# Fitting a minibinder to a Fido domain, substitution by substitution

A surface that mixes greasy and charged side chains poses an awkward chemical problem: a binder must shield the former from water without stranding the latter. The helices and loops at this site, on a Fido domain-containing protein from unclassified Candidatus Micrarchaeota, offered such a mixture to a 68-residue minibinder. All structures and changes in binding came from computation, and no measurement confirmed them.

Target sequence: MFNYLSKEAVIEINRIITAQYNQPHVAIAEANLEHLLESVKHYGENIADEEEKLLKKAAFLLYHLAFDAHAFVDGNKRTALSTTQAFLSLNSYSISVGIGEGETMARFIKETAEGKQSINSICRWLKSVSGKV

Starting binder: MSRRRDRDRDDDDDDFDWEDDLLIMNAILARLAELMLEGGNLSPEQRRRLLRAAARAKESLREALERR

Co-folded model of the target and the binder:
Amino acid sequence: MFNYLSKEAVIEINRIITAQYNQPHVAIAEANLEHLLESVKHYGENIADEEEKLLKKAAFLLYHLAFDAHAFVDGNKRTALSTTQAFLSLNSYSISVGIGEGETMARFIKETAEGKQSINSICRWLKSVSGKV
Amino acid sequence: MSRRRDRDRDDDDDDFDWEDDLLIMNAILARLAELMLEGGNLSPEQRRRLLRAAARAKESLREALERR
Repeated sequence: MFNYLSKEAVIEINRIITAQYNQPHVAIAEANLEHLLESVKHYGENIADEEEKLLKKAAFLLYHLAFDAHAFVDGNKRTALSTTQAFLSLNSYSISVGIGEGETMARFIKETAEGKQSINSICRWLKSVSGKV
Repeated sequence: MSRRRDRDRDDDDDDFDWEDDLLIMNAILARLAELMLEGGNLSPEQRRRLLRAAARAKESLREALERR
């Protein structure tokens, strides 16, 4: 059984991010966020391999938080990444990005926010940058 | 090299500076771990996992800096 984030945890992640970057912390679509977080619990449940199941759920979460949930006025990309890391961390995984890989990560997240990356491509990326901790 | 984001135009405000964003991710994990007592949003198990993840991320950054 996986551990899932509450709506309140994700809102708090955005508050921390927007405070760090002097941006307004405004949640504008809490119903969309709540629906997304519930959908993550059901997404990928037919997958037998536990690691693949977790990574598919994480990819689904990252995709929708970055691209179309529009949960916040500011910080949606950074919130999407940090929320995905928190979700993985709750389930004994972690994104690990090396010194030369940060700009590649940033480009990938920007492309995700523009709808240019599929859930499957995000899952492949997460598999390449995540490990069990 | 200090203010790369200030040199870019406003249309790139959400672009990542990966060094800053990694530090913020670690702070977020630690902060979430502390919030369980205030709002009941995390179980004790979830709090422990976030603190462990934050500690590992901090250690990984320190190791990367030492390899320079």

All substitutions were in the binder, and each mutant was compared with the current lead, the best design up to that point.

## p.Leu29Thr + p.Glu45Gly

Leu29 lay in the binder's first helix and Glu45 in its second. Neither had assignable contacts, because the starting design could not be placed reliably on the target. The pair brought a large predicted gain and became the current lead. Thr29 grazed target Ala86, Ser89 and Leu90, while Gly45 made no lasting contact. A smaller side chain at 29 may have let the helix settle, but the two effects could not be separated.

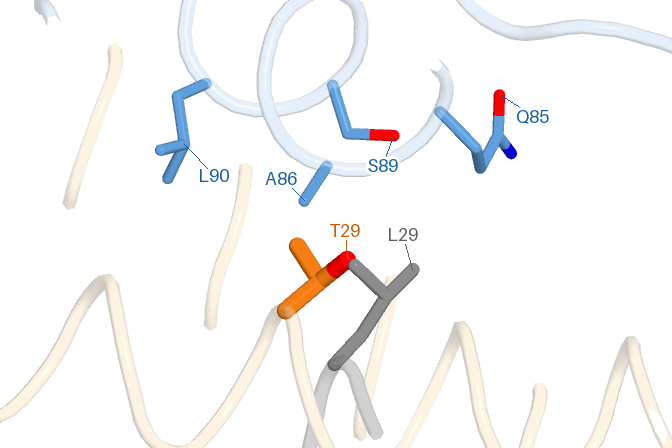
Position 29 in p.Leu29Thr beside target Gln85, Ala86, Ser89 and Leu90, with the old side chain gray, the new one orange and target residues blue. Dashes in these pictures mark polar contacts in a single prediction; only those that persist from model to model count as bonds in the text.

## p.Asp13Pro

Loop residue Asp13 brushed target Lys77. With proline there, predicted affinity held steady, and the lead was kept. Pro13 packed against target Lys77, Ala106, Ile109 and Lys110, but binder Phe16 and Met25 each lost a contact, perhaps offsetting the benefit.

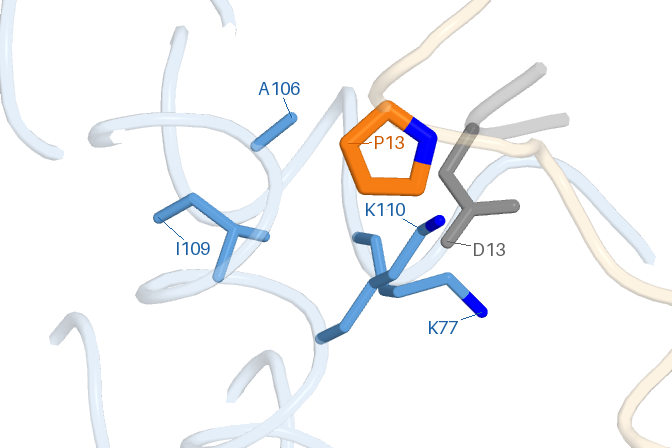
p.Asp13Pro with target Lys77, Ala106, Ile109 and Lys110.

## p.Leu32Met

Leu32, in the first helix, rested on target Ala9 and Ile13. Predicted affinity increased, and this mutant became the current lead. Met32 kept both partners and added target Leu5 and Glu12, while binder Ile28 reached target Ile17. Methionine's longer, unbranched chain probably followed this largely nonpolar surface better than leucine's fork.

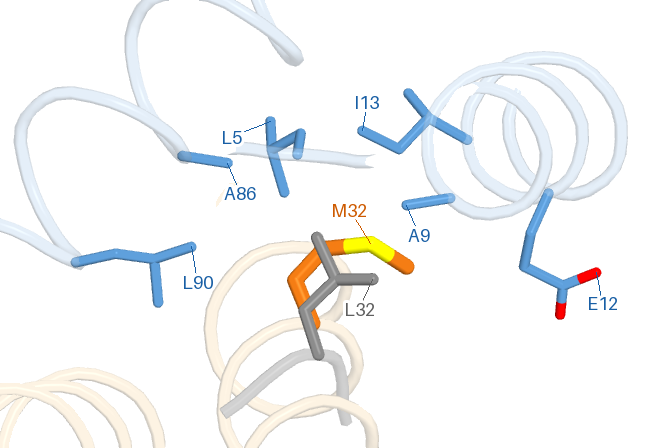
p.Leu32Met among target Leu5, Ala9, Glu12, Ile13, Ala86 and Leu90.

## p.Ala53Val

Ala53, in the second helix, sat against target Leu90. Valine caused a large predicted loss and was rejected. It met target Ser89 instead, the binder shifted, and binder Gln46 lost hydrogen bonds to target Phe2 and Asn3. The space apparently suited a methyl group but not a branched side chain.

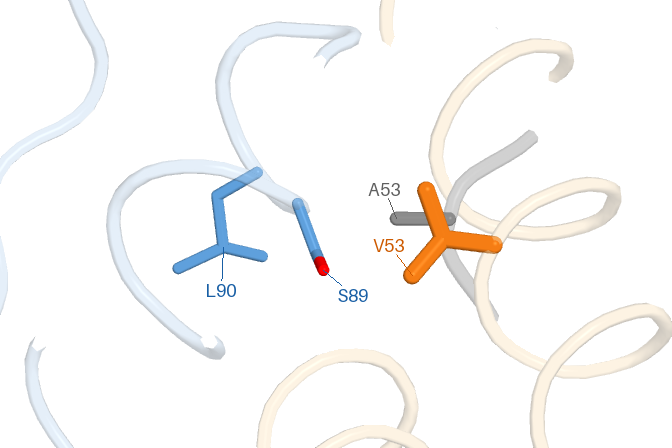
p.Ala53Val beside target Ser89 and Leu90.

## p.Ile24Val + p.Ala27Met

In the first helix, Ile24 lay against target Gln20 and Tyr21, while Ala27 had no regular partner. Predicted affinity was essentially unchanged, so the lead stood. Val24 retained only Gln20, and Met27 skimmed target Ile16. Either both changes mattered little or they cancelled.

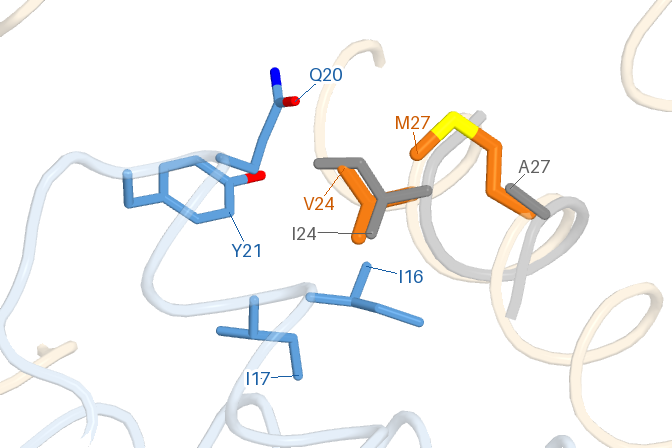
p.Ile24Val + p.Ala27Met with target Ile16, Ile17, Gln20 and Tyr21.

## p.Phe16Trp

Loop residue Phe16 leaned on target Arg78. Tryptophan gave neither a predicted gain nor a loss and was not kept. Its larger ring also reached target Lys77, Leu81, Ala106 and Ile109, so the contacts did not explain the flat result.

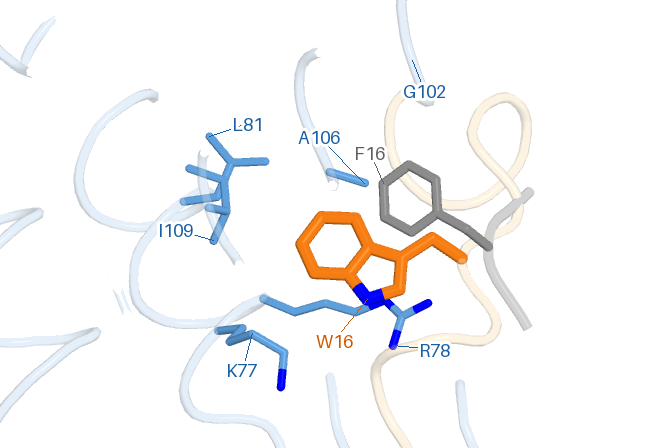
p.Phe16Trp among target Lys77, Arg78, Leu81, Gly102, Ala106 and Ile109.

## p.Arg7Asn

Arg7, also in the loop, had no persistent target contact. Asparagine left predicted affinity about the same, and the lead stayed. Asn7 likewise found no partner, suggesting that this position lay outside the interface.

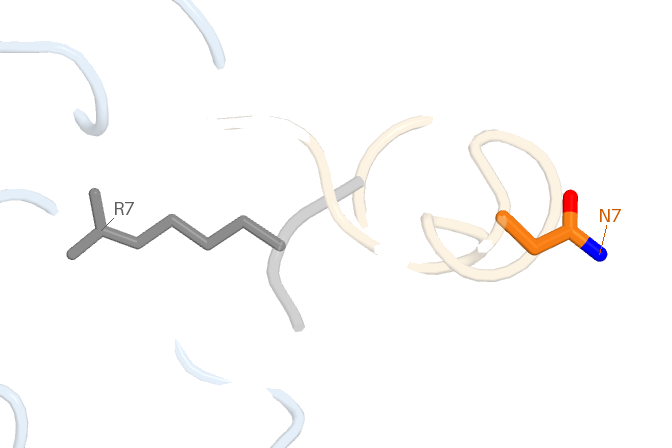
p.Arg7Asn, with the old binder laid onto the new pose and no target residue near enough to draw.

## p.Ala33Met

Ala33, in the first helix, just reached target Leu90. Predicted affinity decreased sharply, and the mutant was discarded. Met33 packed on target Ala86, Ser89 and Leu90, but the binder moved, breaking the salt bridge from its Arg31 to target Glu12 and parting Met32 from target Leu5. The extra bulk probably acted as a wedge.

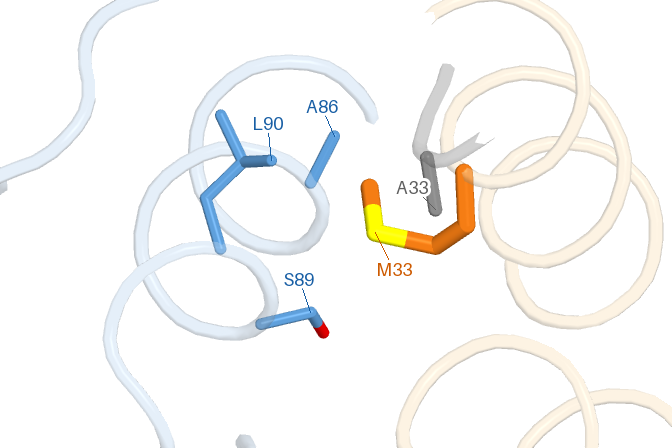
p.Ala33Met beside target Ala86, Ser89 and Leu90.

## p.Ile28Val + p.Arg31Glu

On the first helix, Ile28 covered target Ile13, Ile16 and Ile17, and Arg31 paired with target Glu12 despite lying near target Arg15. The predicted loss was large, so the lead remained. Val28 no longer reached Ile17, and Glu31 put a negative charge near Glu12. Reduced packing and repulsion were both plausible causes, and neither was tested alone.

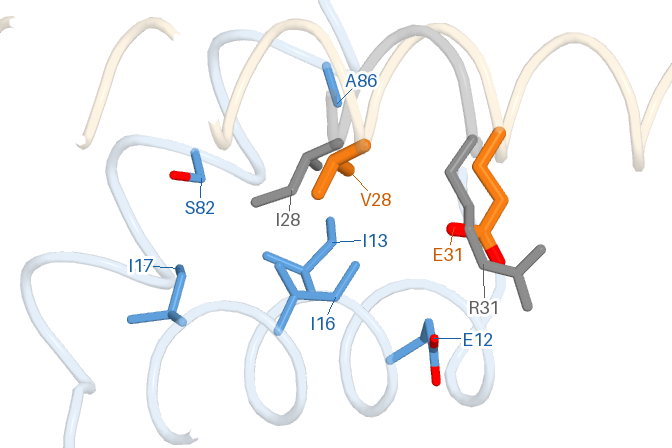
p.Ile28Val + p.Arg31Glu with target Glu12, Ile13, Ile16, Ile17, Ser82 and Ala86.

## p.Ile24Tyr

Here Ile24, the neighbor of target Gln20 and Tyr21, became aromatic. Predicted affinity decreased, and isoleucine stayed. Tyr24 kept both contacts and added a hydrogen bond to Gln20, leaving the loss unexplained by contacts, though its ring may have fitted less comfortably than a compact aliphatic chain.

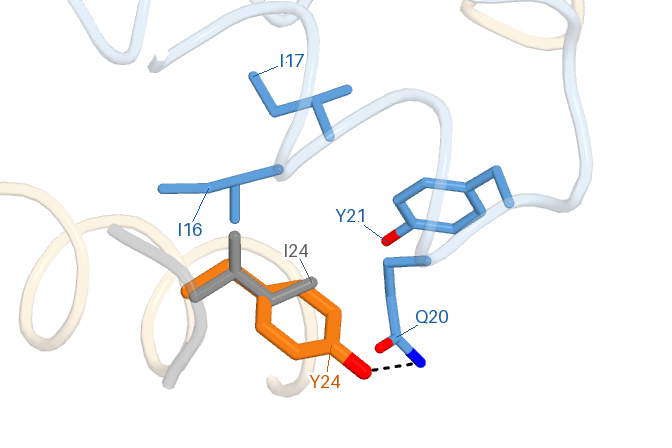
p.Ile24Tyr with target Ile16, Ile17, Gln20 and Tyr21.

## p.Trp18Glu + p.Asp20Tyr

Early in the first helix, Trp18 lay on target Gly102 and Met105, and Asp20 grazed target Tyr21. The mutant matched the lead in predicted affinity without replacing it. Glu18 hydrogen-bonded to the backbone of target Gly100 and Gly102, while Tyr20 packed on target Tyr21 and hydrogen-bonded to target Gln20. These interactions may simply have replaced the tryptophan's packing.

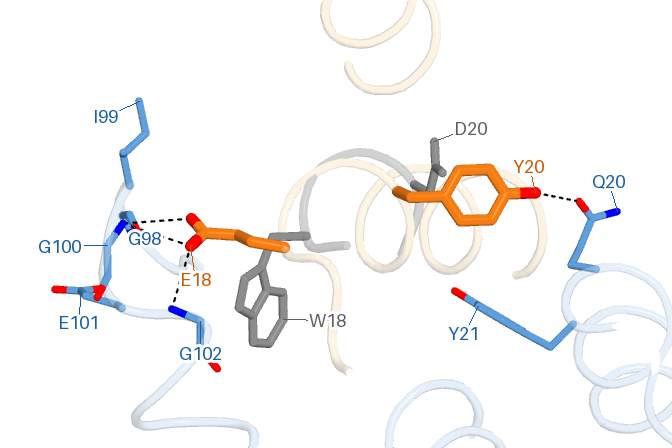
p.Trp18Glu + p.Asp20Tyr with target Gln20, Tyr21 and Gly98 through Gly102.

## p.Arg7Ser + p.Met25Tyr

Arg7 had no steady partner, whereas Met25, in the first helix, contacted target Leu81 and Ser82. Predicted affinity scarcely moved, and neither substitution was kept. Ser7 stayed unengaged and Tyr25 took over both contacts, so this patch seemed to accept a ring as well as a flexible chain.

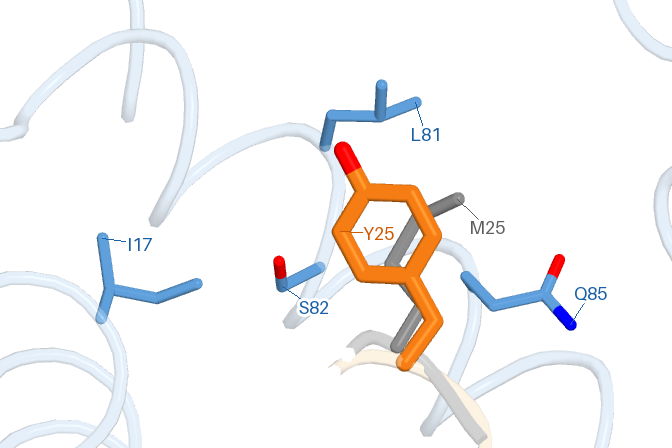
p.Met25Tyr with target Ile17, Leu81, Ser82 and Gln85.

## p.Asp13Pro in the Met32 background

In this lead, Asp13 lightly touched target Ala106. Proline again made no appreciable difference to predicted affinity and was left out. It packed on target Lys77, Ala106, Ile109 and Lys110 as before, and binder Asp11 gained hydrogen bonds to the target backbone. Ordering a mobile loop may have cost what these contacts returned.

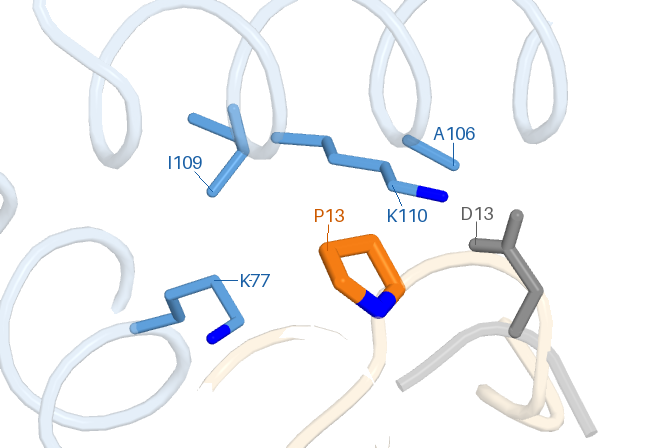
p.Asp13Pro in the Met32 background, with target Lys77, Ala106, Ile109 and Lys110.

## p.Asp12Glu

Binder Asp12, in the loop, skimmed target Arg78. Lengthening it left predicted affinity level and the lead in place. The new glutamate hydrogen-bonded to target Gln23 and made packing contact and a backbone hydrogen bond with Arg78. Such bonds may add little where water can supply them equally well.

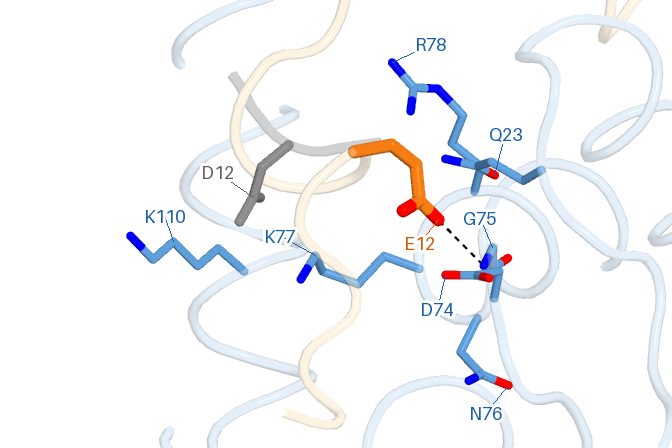
p.Asp12Glu with target Gln23, Asp74 through Arg78, and Lys110.

## p.Ala33Tyr + p.Arg49Leu

Ala33 bordered target Leu90, while Arg49, in the second helix, hydrogen-bonded to the backbone of target Met1 and packed on target Asn91. A large predicted loss ruled this mutant out. Tyr33 hydrogen-bonded to target Ser89, Leu49 only brushed target Ser92, and the binder shifted, pulling Met32 off target Leu5 and Glu12. This resembled the crowding inferred for Met33, although losing Arg49 could also have contributed.

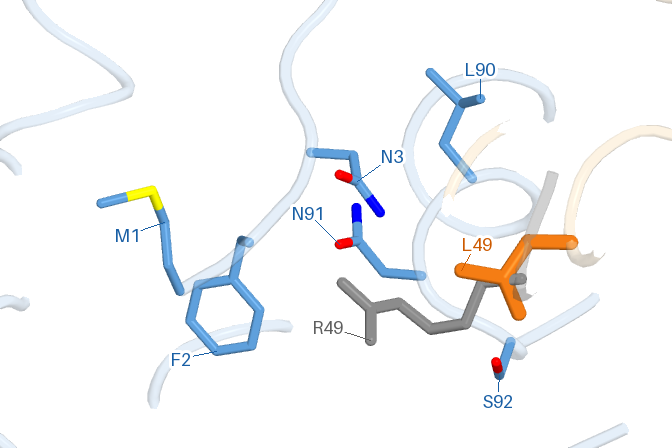
p.Arg49Leu with target Met1, Phe2, Asn3, Leu90, Asn91 and Ser92.

## p.Trp18Glu

This mutant replaced only Trp18, which rested on target Gly102 and Met105. Predicted affinity was about the same, and tryptophan was retained. The binder repositioned, with Glu18 packing on target Ile99 and Gly102 and hydrogen-bonding to the backbone of target Gly100 and Gly102. The exposed backbone of this glycine-rich stretch seemingly offered a polar alternative to aromatic packing.

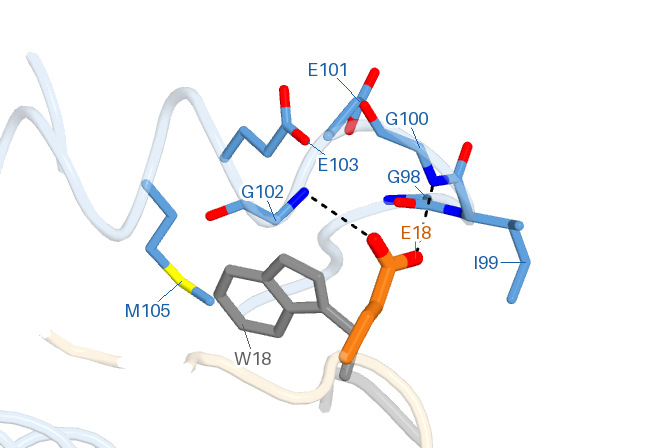
p.Trp18Glu with target Gly98 through Glu103, and Met105.

## p.Ala33Asp

Ala33, at the edge of target Leu90, was exchanged for an acid. Predicted affinity decreased steeply, and the lead was kept. No reliable binding arrangement emerged, so contacts could not be assigned. Like methionine and tyrosine, aspartate probably exceeded the available room, with the possible added cost of burying a charge.

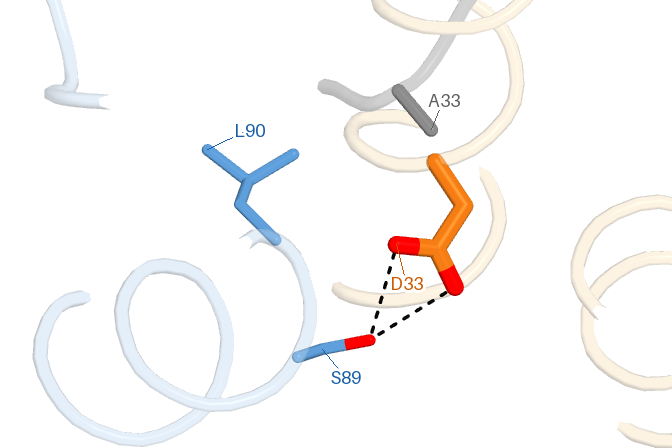
p.Ala33Asp beside target Ser89 and Leu90.

## p.Arg31Asp + p.Arg49Asn

Arg31 formed the salt bridge to target Glu12, and Arg49 engaged target Met1 and Asn91. Replacing both gave a predicted loss, and the arginines stayed. Asp31 had no stable partner, while Asn49 kept Asn91 but hydrogen-bonded to target Ser92 instead of Met1. The shorter side chains probably could not bridge the same gaps, though their separate contributions were unknown.

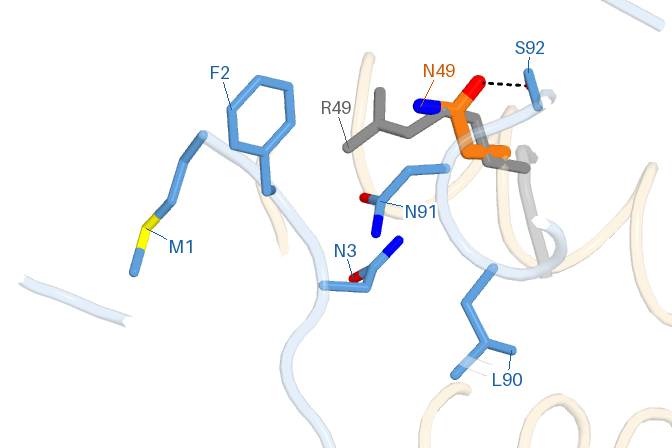
p.Arg49Asn with target Met1, Phe2, Asn3, Leu90, Asn91 and Ser92.

## p.Thr29Ile + p.Leu42Ala

Thr29 lightly touched target Gln85, Ala86, Ser89 and Leu90, and loop residue Leu42 grazed target Asn3. Predicted affinity showed no clear change, so the lead stood. Ile29 packed on Gln85, Ala86 and Ser89, while Ala42 made no steady contact. Threonine's hydroxyl thus appeared dispensable, at least in this combination.

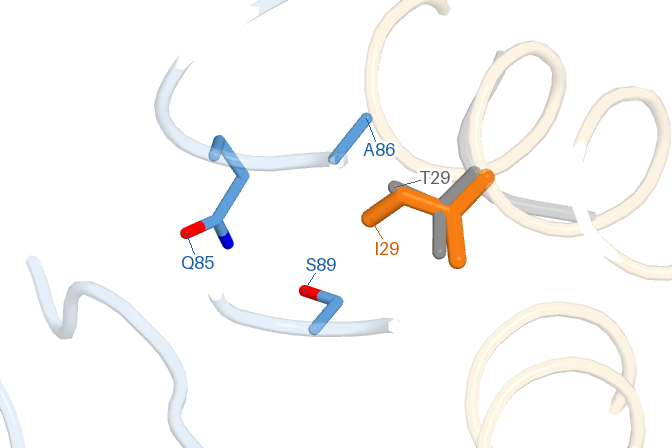
p.Thr29Ile with target Gln85, Ala86 and Ser89.

## The resulting design

The best design carried p.Leu29Thr + p.Leu32Met + p.Glu45Gly, with a confidently modelled interface and a large predicted gain over the start.

Final binder: MSRRRDRDRDDDDDDFDWEDDLLIMNAITARMAELMLEGGNLSPGQRRRLLRAAARAKESLREALERR

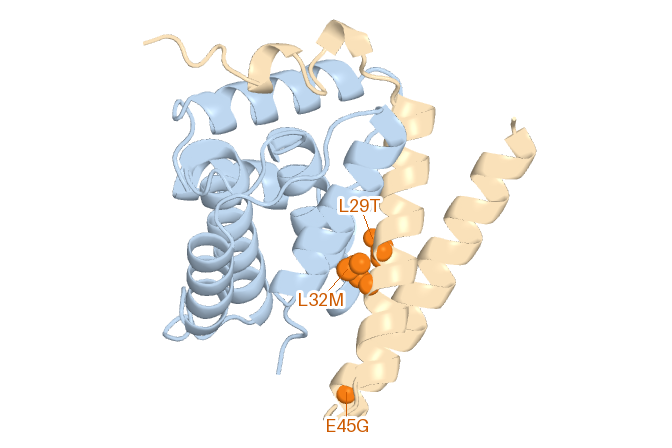
The whole final complex, with the target pale blue, the binder pale orange and side chains that differ from the start as orange spheres.

## What this target wanted from a binder

The predictions favored a nonpolar face on the first helix: Met32 across target Leu5, Ala9, Glu12 and Ile13, Ile28 over target Ile13, Ile16 and Ile17, a compact aliphatic residue at 24, and methionine or tyrosine at 25 against target Leu81. Threonine or isoleucine served at 29.

Long polar side chains flanked this face, with binder Asp21 pairing with target Arg78, Arg31 with target Glu12, and Gln46 and Arg49 hydrogen-bonding to the target's N-terminus. The models favored keeping both arginines, although each was only replaced alongside another substitution. Position 18 accepted tryptophan or glutamate, and extra contacts from the binder's N-terminal loop brought no predicted gain.

The things to avoid, by these predictions, were tyrosine at 24, probably an acid at 31, and above all side chains larger than alanine at 33 and 53, where both helices approached target Leu90.